Engineer: The target is the bacterial CRISPR-associated endoribonuclease Cas2, with this sequence: MDVFVVVTYDIADRARRAEVSSELENYGMRVQRSVFECYLDPDQIDALKESLFAMIDDSADNVRFYFLCRKDRARVSIEGVKLIYRDEDYFMI

The starting minibinder is: GESGLFEINITFYDQKNKKIDFIFVFDANDKDYEEDKKEQLKFMAELLKELKKGKYKKIEIRVIKLGNDEPGEEEVEVEDENGNIITFEFVLN

Here is the predicted structure of the unmutated complex.
Amino acid sequence: MDVFVVVTYDIADRARRAEVSSELENYGMRVQRSVFECYLDPDQIDALKESLFAMIDDSADNVRFYFLCRKDRARVSIEGVKLIYRDEDYFMI
Amino acid sequence: GESGLFEINITFYDQKNKKIDFIFVFDANDKDYEEDKKEQLKFMAELLKELKKGKYKKIEIRVIKLGNDEPGEEEVEVEDENGNIITFEFVLN
């Protein structure tokens, strides 16, 4: 039962950032500088989260897992940086 | 038109106050919304069951309505392994 998950991070320290990036390459594909697209089951998600917890520092580092729809429309939206970093967006009108 | 876009944001804090966010994105106006909602909520419940076994200092859950049309009233319910219901409500900013 694999799900599509987008993982993003904002880590200022170069060494920690490289470590996080290297770990994410074991789980998915880089699509932007700090953005990976992954197809993972729940056990893999938990393992990745625990691994990233061991690599990041206190409140200075940010890691986000986005769980999005599998449909073609959601897939197209995920390919754009806008979906991952937009503050607010909606489909109206 | 009404906005149906919202997020459930789950923030995990470890013992050193490091945090990782899990963000579930829903669109109530999507033609596949009901099916996607069922799948996402089931996955979220399974994931929370696995994550509750971890040693976290705190887990925060917030529902964030995205959009500027009239707010829709929405409650999202998640059932855990033991049959406990966790209800999420829209957060107004």
């Amino acid at each position: 039962m694999d799900v599509f998950v987008v993982v993003t991070y904002d880590i200022a320290d170069r060494a920690r950032r490289a470590e996080v990036s290297s770990e994410l390459e074991n789980y998915g594909m880089r699509v932007q500088r700090s953005v990976f697209e992954c197809y993972l089951d729940p056990d893999q998600i938990d393992a990745l989260k625990e691994s990233l917890f061991a690599m990041i520092d206190d409140s200075a580092d940010n890691v986000r897992f986005y769980f999005l729809c599998r449909k073609d429309r959601a897939r197209v939206s995920i390919e754009g940086v806008k979906l991952i970093y937009r503050d607010e967006d909606y489909f109206m009108i | 038109g009404e906005s149906g876009l919202f997020e459930i944001n789950i923030t995990f804090y470890d013992q050193k106050n490091k945090k990782i966010d899990f963000i579930f994105v829903f669109d109530a106006n999507d033609k596949d919304y009901e099916e996607d909602k069922k799948e996402q909520l089931k996955f979220m419940a399974e994931l929370l069951k696995e994550l509750k076994k971890g040693k976290y200092k705190k887990i925060e859950i917030r529902v964030i309505k995205l959009g500027n049309d009239e707010p829709g009233e929405e409650e999202v319910e998640v059932e855990d392994e033991n049959g406990n219901i966790i209800t999420f409500e829209f957060v107004l900013n």

Analyst: All structures and binding changes here are computational predictions, with nothing measured.

Engineer: The first step is L5V/F22A/F24M in the binder. What happens?

Analyst: The modelled interaction gets much weaker. F22, on the binder's second strand, lies against target I45, K49, F65 and F67, and alanine keeps only F67. M24 still meets F67, but V5 loses leucine's contact with target Y90 and F91, and the binder shifts. Lost nonpolar surface is a likely cause, so the starting design remains the incumbent.

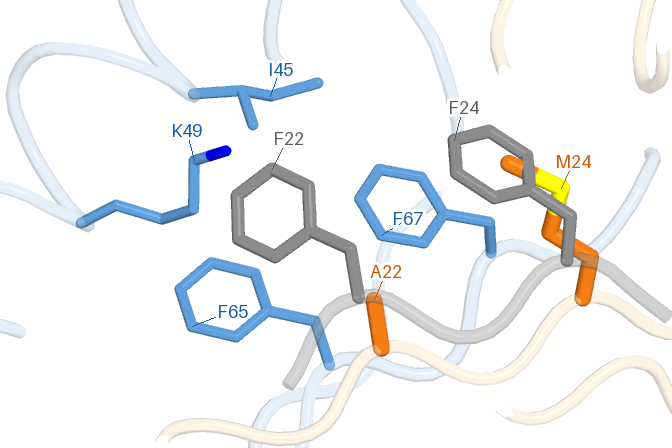
Binder F22A and F24M are shown with target I45, K49, F65 and F67, with old side chains gray, new ones orange and target residues blue. The close-ups each come from a single predicted structure, whose polar contacts are dashed; the text counts only contacts that most of the models share.

Engineer: What about K16M/K18E/D27E?

Analyst: It is far weaker in the model, with no reliable pose. Binder K18 normally rests along target F53, I56, D57 and D58, hydrogen bonding to the backbone of F53 and I56. Glutamate cannot donate those bonds and may be repelled by the aspartates. The other two positions contribute little contact in the incumbent.

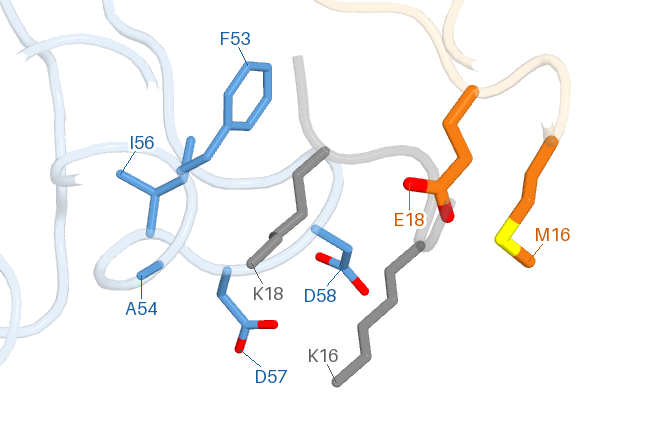
K18E and K16M are laid onto the earlier pose, near target F53, I56, D57 and D58.

Engineer: And K18M/F22L/Q40E?

Analyst: The modelled interaction is essentially unchanged, so the incumbent stays. M18 gives up lysine's hydrogen bonds but covers the same target residues, plus S59. L22 retains target F65 and F67, while E40, in the binder's helix, trades a bond to the F67 backbone for contact with C69. The pose shifts and binder K16 bonds to the target's I56 backbone, perhaps compensating.

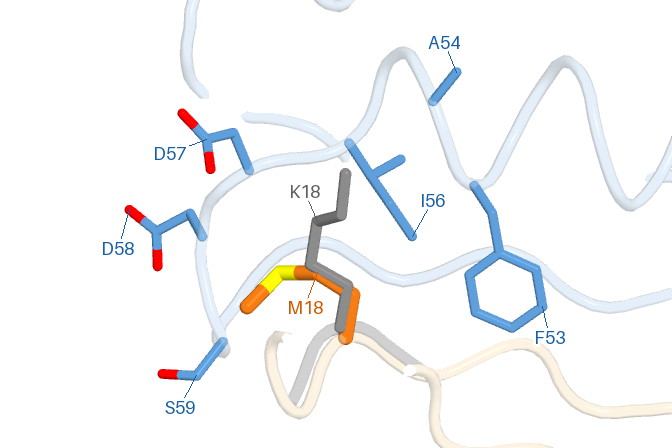
K18M appears beside target F53, I56, D57, D58 and S59.

Engineer: How does I20W/F22D/N29Y fare?

Analyst: The modelled interaction weakens sharply, and no dependable pose emerges. Binder I20, also on the second strand, nestles among target K49, L52, F53, I56, V63 and F65. Tryptophan may be too bulky there, and D22 would bring charge to a largely nonpolar patch. N29 is a loop residue without steady contact.

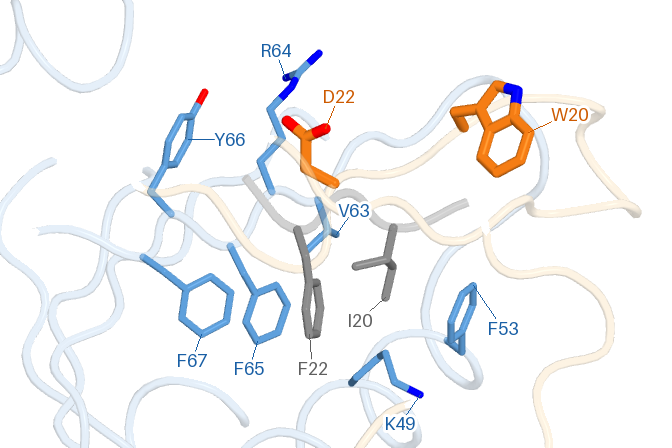
I20W and F22D are overlaid on the earlier pose, with target K49, F53, V63, F65 and F67.

Engineer: Suppose the substitutions are E2V/I20Y/F43V.

Analyst: They make the modelled interaction much weaker and leave the placement uncertain. Another large ring at binder position 20 may crowd its pocket. However, valine also shortens F43, which reaches from the binder's helix to target V3, P42, I45 and F67, so the causes cannot be separated.

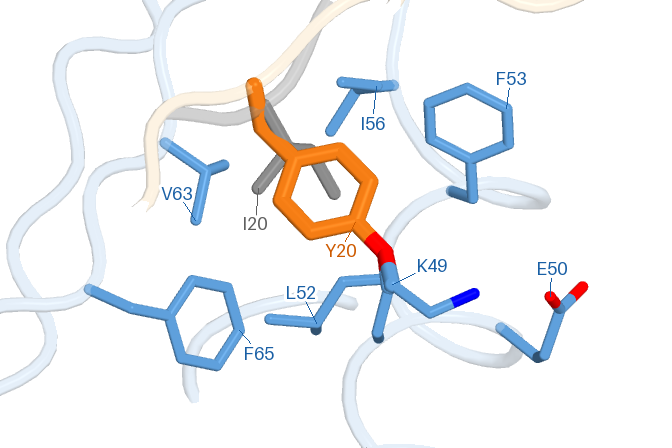
I20Y is shown among target K49, L52, F53, I56, V63 and F65.

Engineer: What comes of G1M/L5F/Y56R/L66H?

Analyst: A weaker modelled interaction. The pose moves, and none of the new side chains holds a steady contact. Binder Y56's hydrogen bonds to target K49 and E50 disappear, as does L5's contact with target Y90 and F91. Binder K57 now pairs with target E50, but also sits near the like charge of K49.

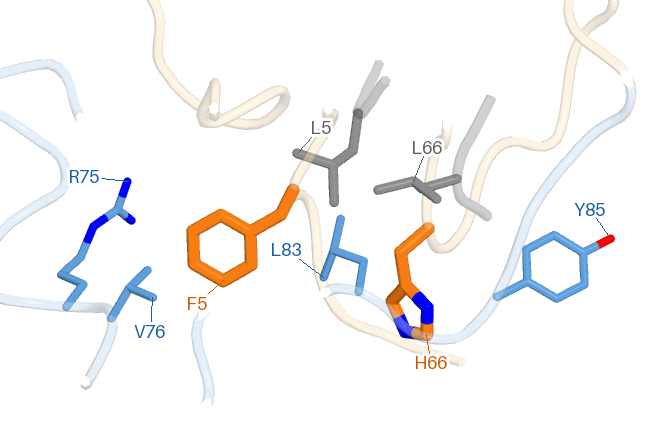
L5F and L66H are shown with the old binder laid onto the new pose, near target R75, V76, L83 and Y85.

Engineer: Next is I20V/F24L/V25M/G67F.

Analyst: The modelled interaction gets weaker. Binder V20 keeps target F53, V63 and F65 but no longer reaches K49, L52 or I56, suggesting an underfilled pocket. L24 preserves contact with target F67. M25 spreads onto Y66 and L83 but loses the backbone bond to F67. The binder's new phenylalanine at 67 finds target Y90, evidently without making up the difference.

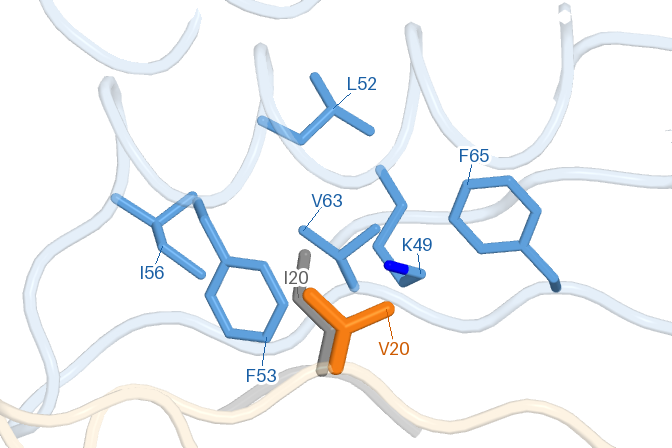
I20V is drawn with target K49, L52, F53, I56, V63 and F65.

Engineer: What does G1V/I23E/F24I do?

Analyst: It greatly weakens the modelled interaction. Binder E23 keeps its backbone bonds to target F65 and F67, still touches Y66, and even gains a salt bridge with R64. I24 still meets F67, although the pose shifts and binder Q40 loses its backbone bond. These contacts do not explain so large a drop, though partly burying a charge may be costly.

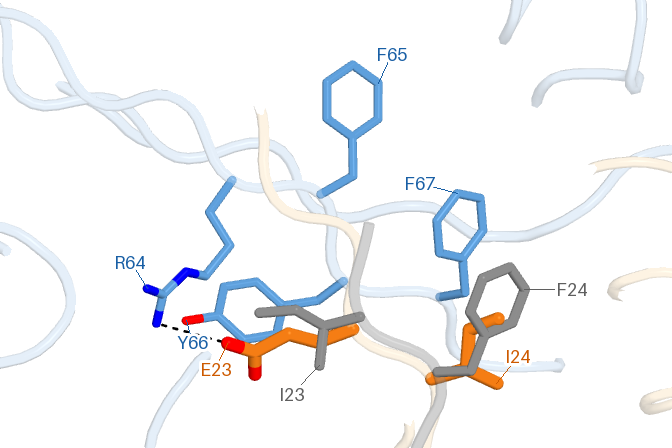
I23E and F24I appear against target R64, F65, Y66 and F67.

Engineer: How about D14H/D27L/E39D?

Analyst: The model gives a weaker interaction. Binder H14 stays against target F53, L27 picks up D72 and V76, and D39 loses a faint contact with R70. Elsewhere, binder K18 leaves target D57 and F43 leaves P42, while the helix gains contact with C69 and K71. This mixed exchange offers no clear cause.

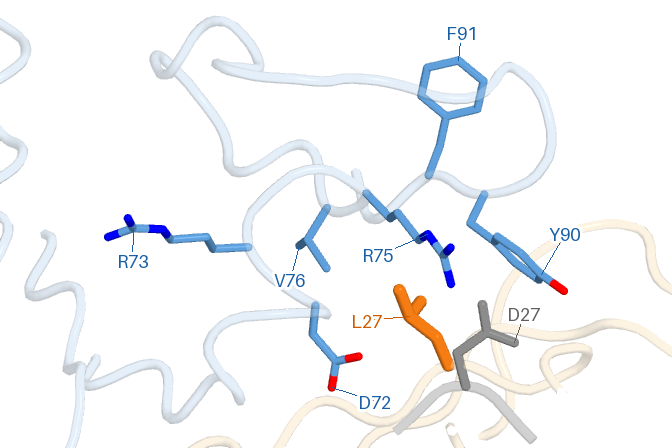
D27L is shown near target D72, R73, R75 and V76.

Engineer: And K18Y/F22L/V25L?

Analyst: The modelled interaction is much weaker, with no trustworthy pose. L22 was tolerated in the third step, which points toward the other substitutions or the combination. A rigid ring may fit poorly where binder K18 runs along the target's I56 to D58 loop, and leucine may disturb the strand pairing at V25.

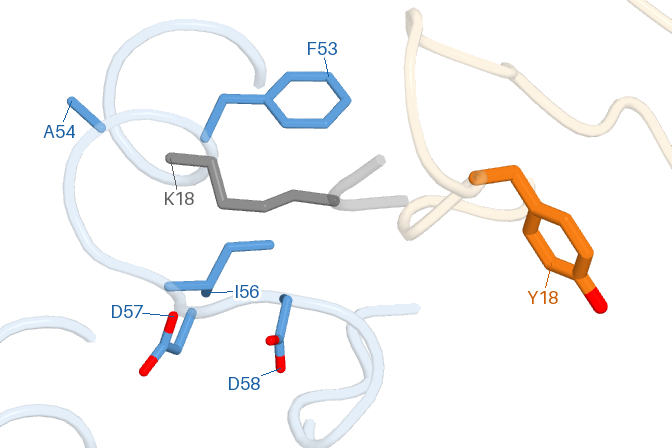
K18Y is laid onto the earlier pose beside target F53, I56, D57 and D58.

Engineer: What is the result of I20A/V25A/E39Y/L47A?

Analyst: A far weaker modelled interaction, in a different pose. Binder A20 touches only target F53. A25 keeps its backbone bond to F67 but loses L68, and A47 in the helix loses I45 and F67. Y39 reaches target V3, which probably cannot replace so much nonpolar contact.

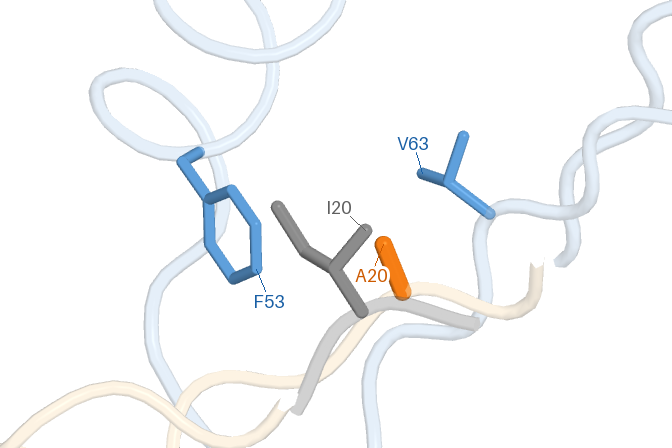
I20A is shown with target F53 and V63, the old binder laid onto the new pose.

Engineer: Consider K18R/I20V/F22A.

Analyst: The modelled interaction weakens greatly, and the binder has no reliable placement. Arginine preserves the charge at 18, but the other substitutions shrink neighbouring side chains that cover target K49 and F65. Losing both together plausibly undermines the strand's grip.

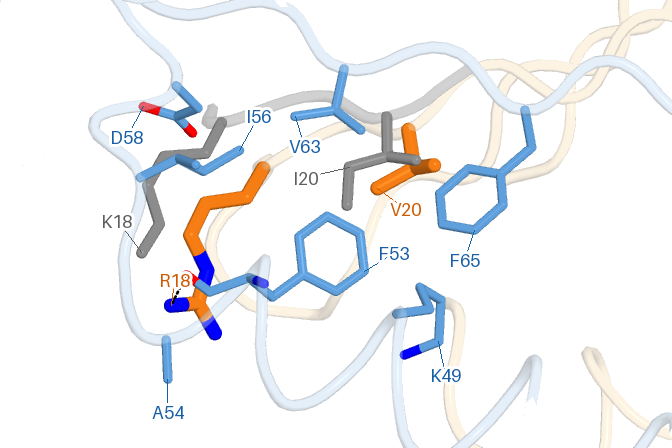
I20V and K18R are drawn near target K49, F53, I56, D58, V63 and F65.

Engineer: What happens with E2L/D32Y/D36E/L51A?

Analyst: The modelled interaction gets stronger, and this becomes the incumbent. In the binder's helix, D36 touched target C69, while the longer E36 also reaches R70 and hydrogen bonds to its backbone. Binder K55 gains a salt bridge with target E50. Meanwhile Y32 gives up the salt bridge to K71, A51 loses D46 and K49, and L2 has no steady contact. Binder Q40 and L47 also lose their hold on target F67. The added reach at 36 may help, but it is not isolated.

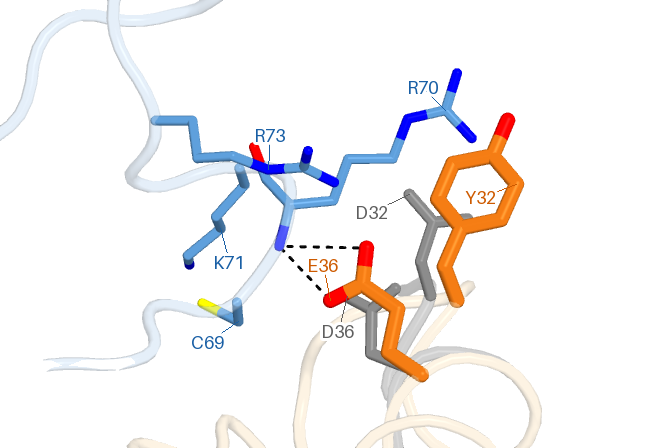
D36E and D32Y appear with target C69, R70, K71 and R73.

Engineer: On that incumbent, what about K18H/I20V/D30Y/E36L?

Analyst: The modelled interaction becomes much weaker as the pose shifts. Binder L36 keeps target C69 but loses R70 and its backbone bond, and V20 loses L52 and I56. H18 bonds to the backbone of D57 instead of F53, while Y30 only grazes R70. Binder D27's salt bridge to K71 also goes, so the strand and helix both seem to loosen.

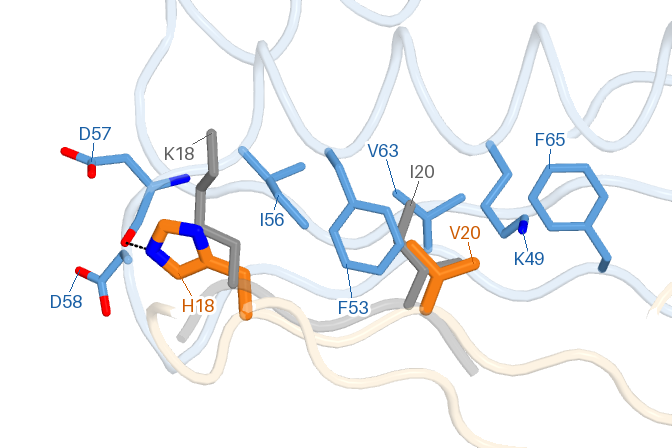
K18H and I20V are shown with target F53, I56, D57, D58, V63 and F65.

Engineer: And D14N/Q40K/G54K?

Analyst: This strengthens the modelled interaction and is carried forward as the incumbent. Binder Q40 had only brushed the target, whereas K40 hydrogen bonds to the L68 backbone. K54, in a binder loop where glycine had no steady contact, forms a salt bridge with target D46 despite the nearby positive K49. N14 stays on F53. The new polar links may outweigh binder F43's lost contact with V3 and I45 and K18's lost bond to F53.

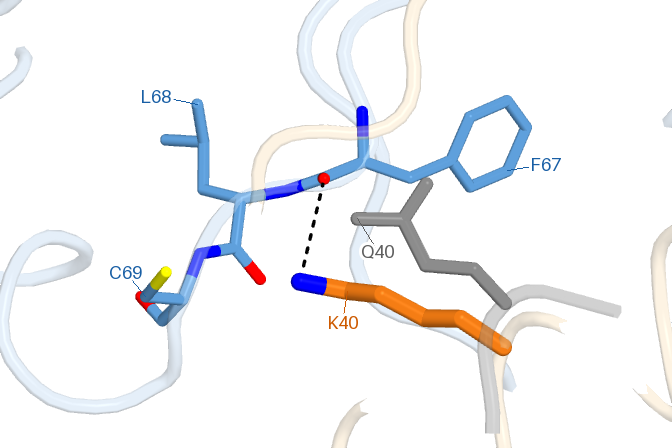
Q40K is drawn beside target F67, L68 and C69.

Engineer: From there, how does K19P/D27I/D30H/E36V do?

Analyst: The modelled interaction is far weaker, and the pose cannot be trusted. In the incumbent, binder D27 and D30 meet target K71 and E36 meets R70, with D27 and E36 forming salt bridges. These substitutions remove the acids facing that basic patch. Proline may also distort the binder's second strand at position 19.

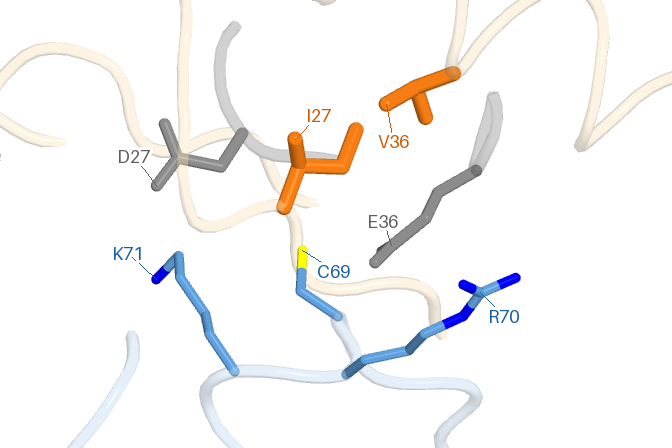
E36V and D27I are overlaid on the earlier pose, near target C69, R70 and K71.

Engineer: What about F22W/E39A/L66Q?

Analyst: A large weakening of the modelled interaction follows. Binder W22 keeps target F65 and F67 but trades I45 and K49 for F53. The pose shifts, binder F12 leaves K49 and F53, and I20 leaves L52, suggesting that the larger ring displaces its neighbours. A39 also loses a salt bridge to target R70, while position 66 remains peripheral.

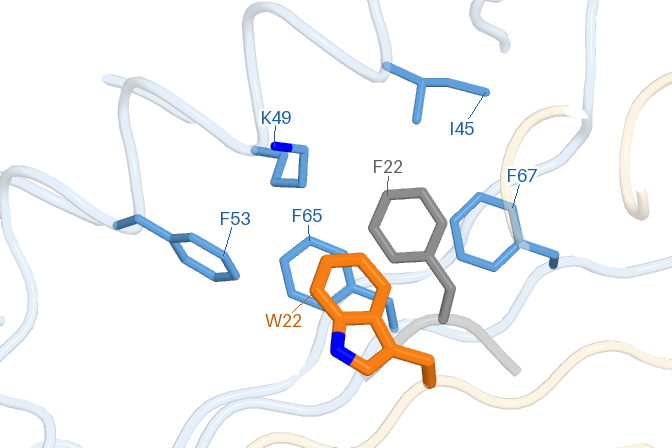
F22W is shown among target I45, K49, F53, F65 and F67.

Engineer: How does N17E/E36D/K40I turn out?

Analyst: Weaker, according to the model. Binder D36 touches target C69 but loses glutamate's salt bridge and backbone bond with R70. I40 cannot supply lysine's hydrogen bond to L68, and E17 drops a faint contact with target D58. The helix's lost polar links are a reasonable explanation.

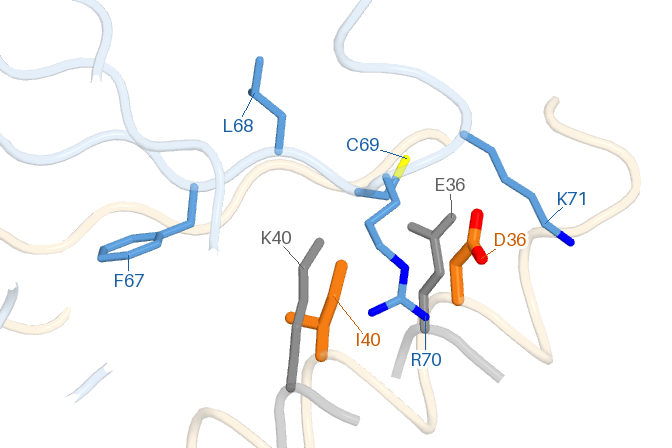
E36D and K40I appear with target F67, L68, C69, R70 and K71.

Engineer: And F22M/E36D/K40L?

Analyst: The modelled interaction gets weaker. Binder M22 reaches the same target residues as phenylalanine, and this time D36 keeps the salt bridge with R70. L40 lies against F67, L68 and C69. Yet the bonds to the R70 and L68 backbones vanish, as in the previous step, suggesting that nonpolar contact does not replace them.

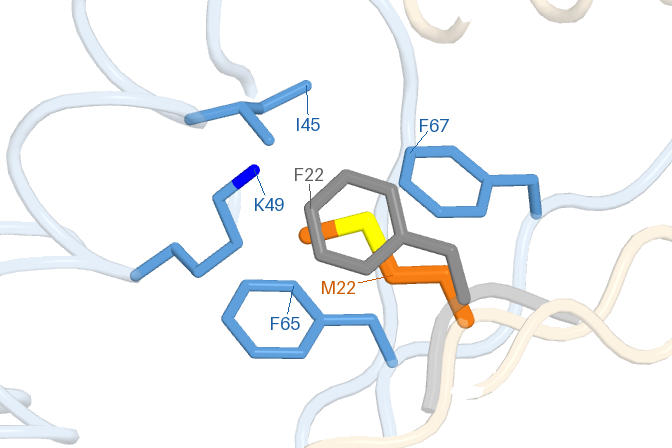
F22M is drawn against target I45, K49, F65 and F67.

Engineer: Which design is best overall?

Analyst: The incumbent carrying E2L/D32Y/D36E/L51A and D14N/Q40K/G54K. Its modelled interaction is stronger than the starting design's, and its interface is predicted with confidence.

Its sequence is: GLSGLFEINITFYNQKNKKIDFIFVFDANDKYYEEEKKEKLKFMAELLKEAKKKKYKKIEIRVIKLGNDEPGEEEVEVEDENGNIITFEFVLN

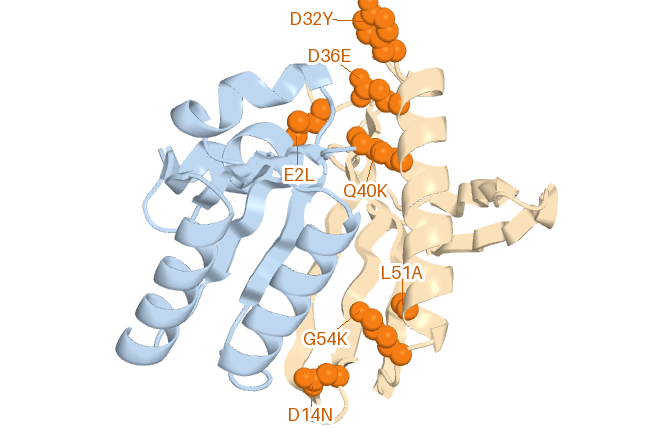
The final complex shows the target in pale blue and the binder in pale orange, with side chains that differ from the start as orange spheres.

Engineer: What does this target want from a binder?

Analyst: The predictions favor a strand that pairs with the target's V63 to F67 backbone through binder D21, I23 and V25, with D21 also bridging to R64. Beside it, they favor isoleucine at binder 20 in the pocket formed by target L52, F53, I56, V63 and F65, and phenylalanine at 22 across I45, K49, F65 and F67. Binder F12, F24 and F43 extend that nonpolar cover. At 18, a long, flexible side chain seems to suit, and methionine was tolerated in one combination, as was leucine at 22.

Around that core, the predictions favor acids facing target R70 and K71, particularly binder E36, supported by D27 and E39. They also favor a hydrogen bond donor such as K40 reaching the L68 backbone, with K54 near target D46 and Y56 bonding to target K49 and E50.

They disfavor shrinking or enlarging position 20, putting alanine, aspartate or tryptophan at 22, placing an acid at 18 or 23, and giving up the backbone bonds made by 36 and 40. Every step combined substitutions, so each of these preferences is an inference.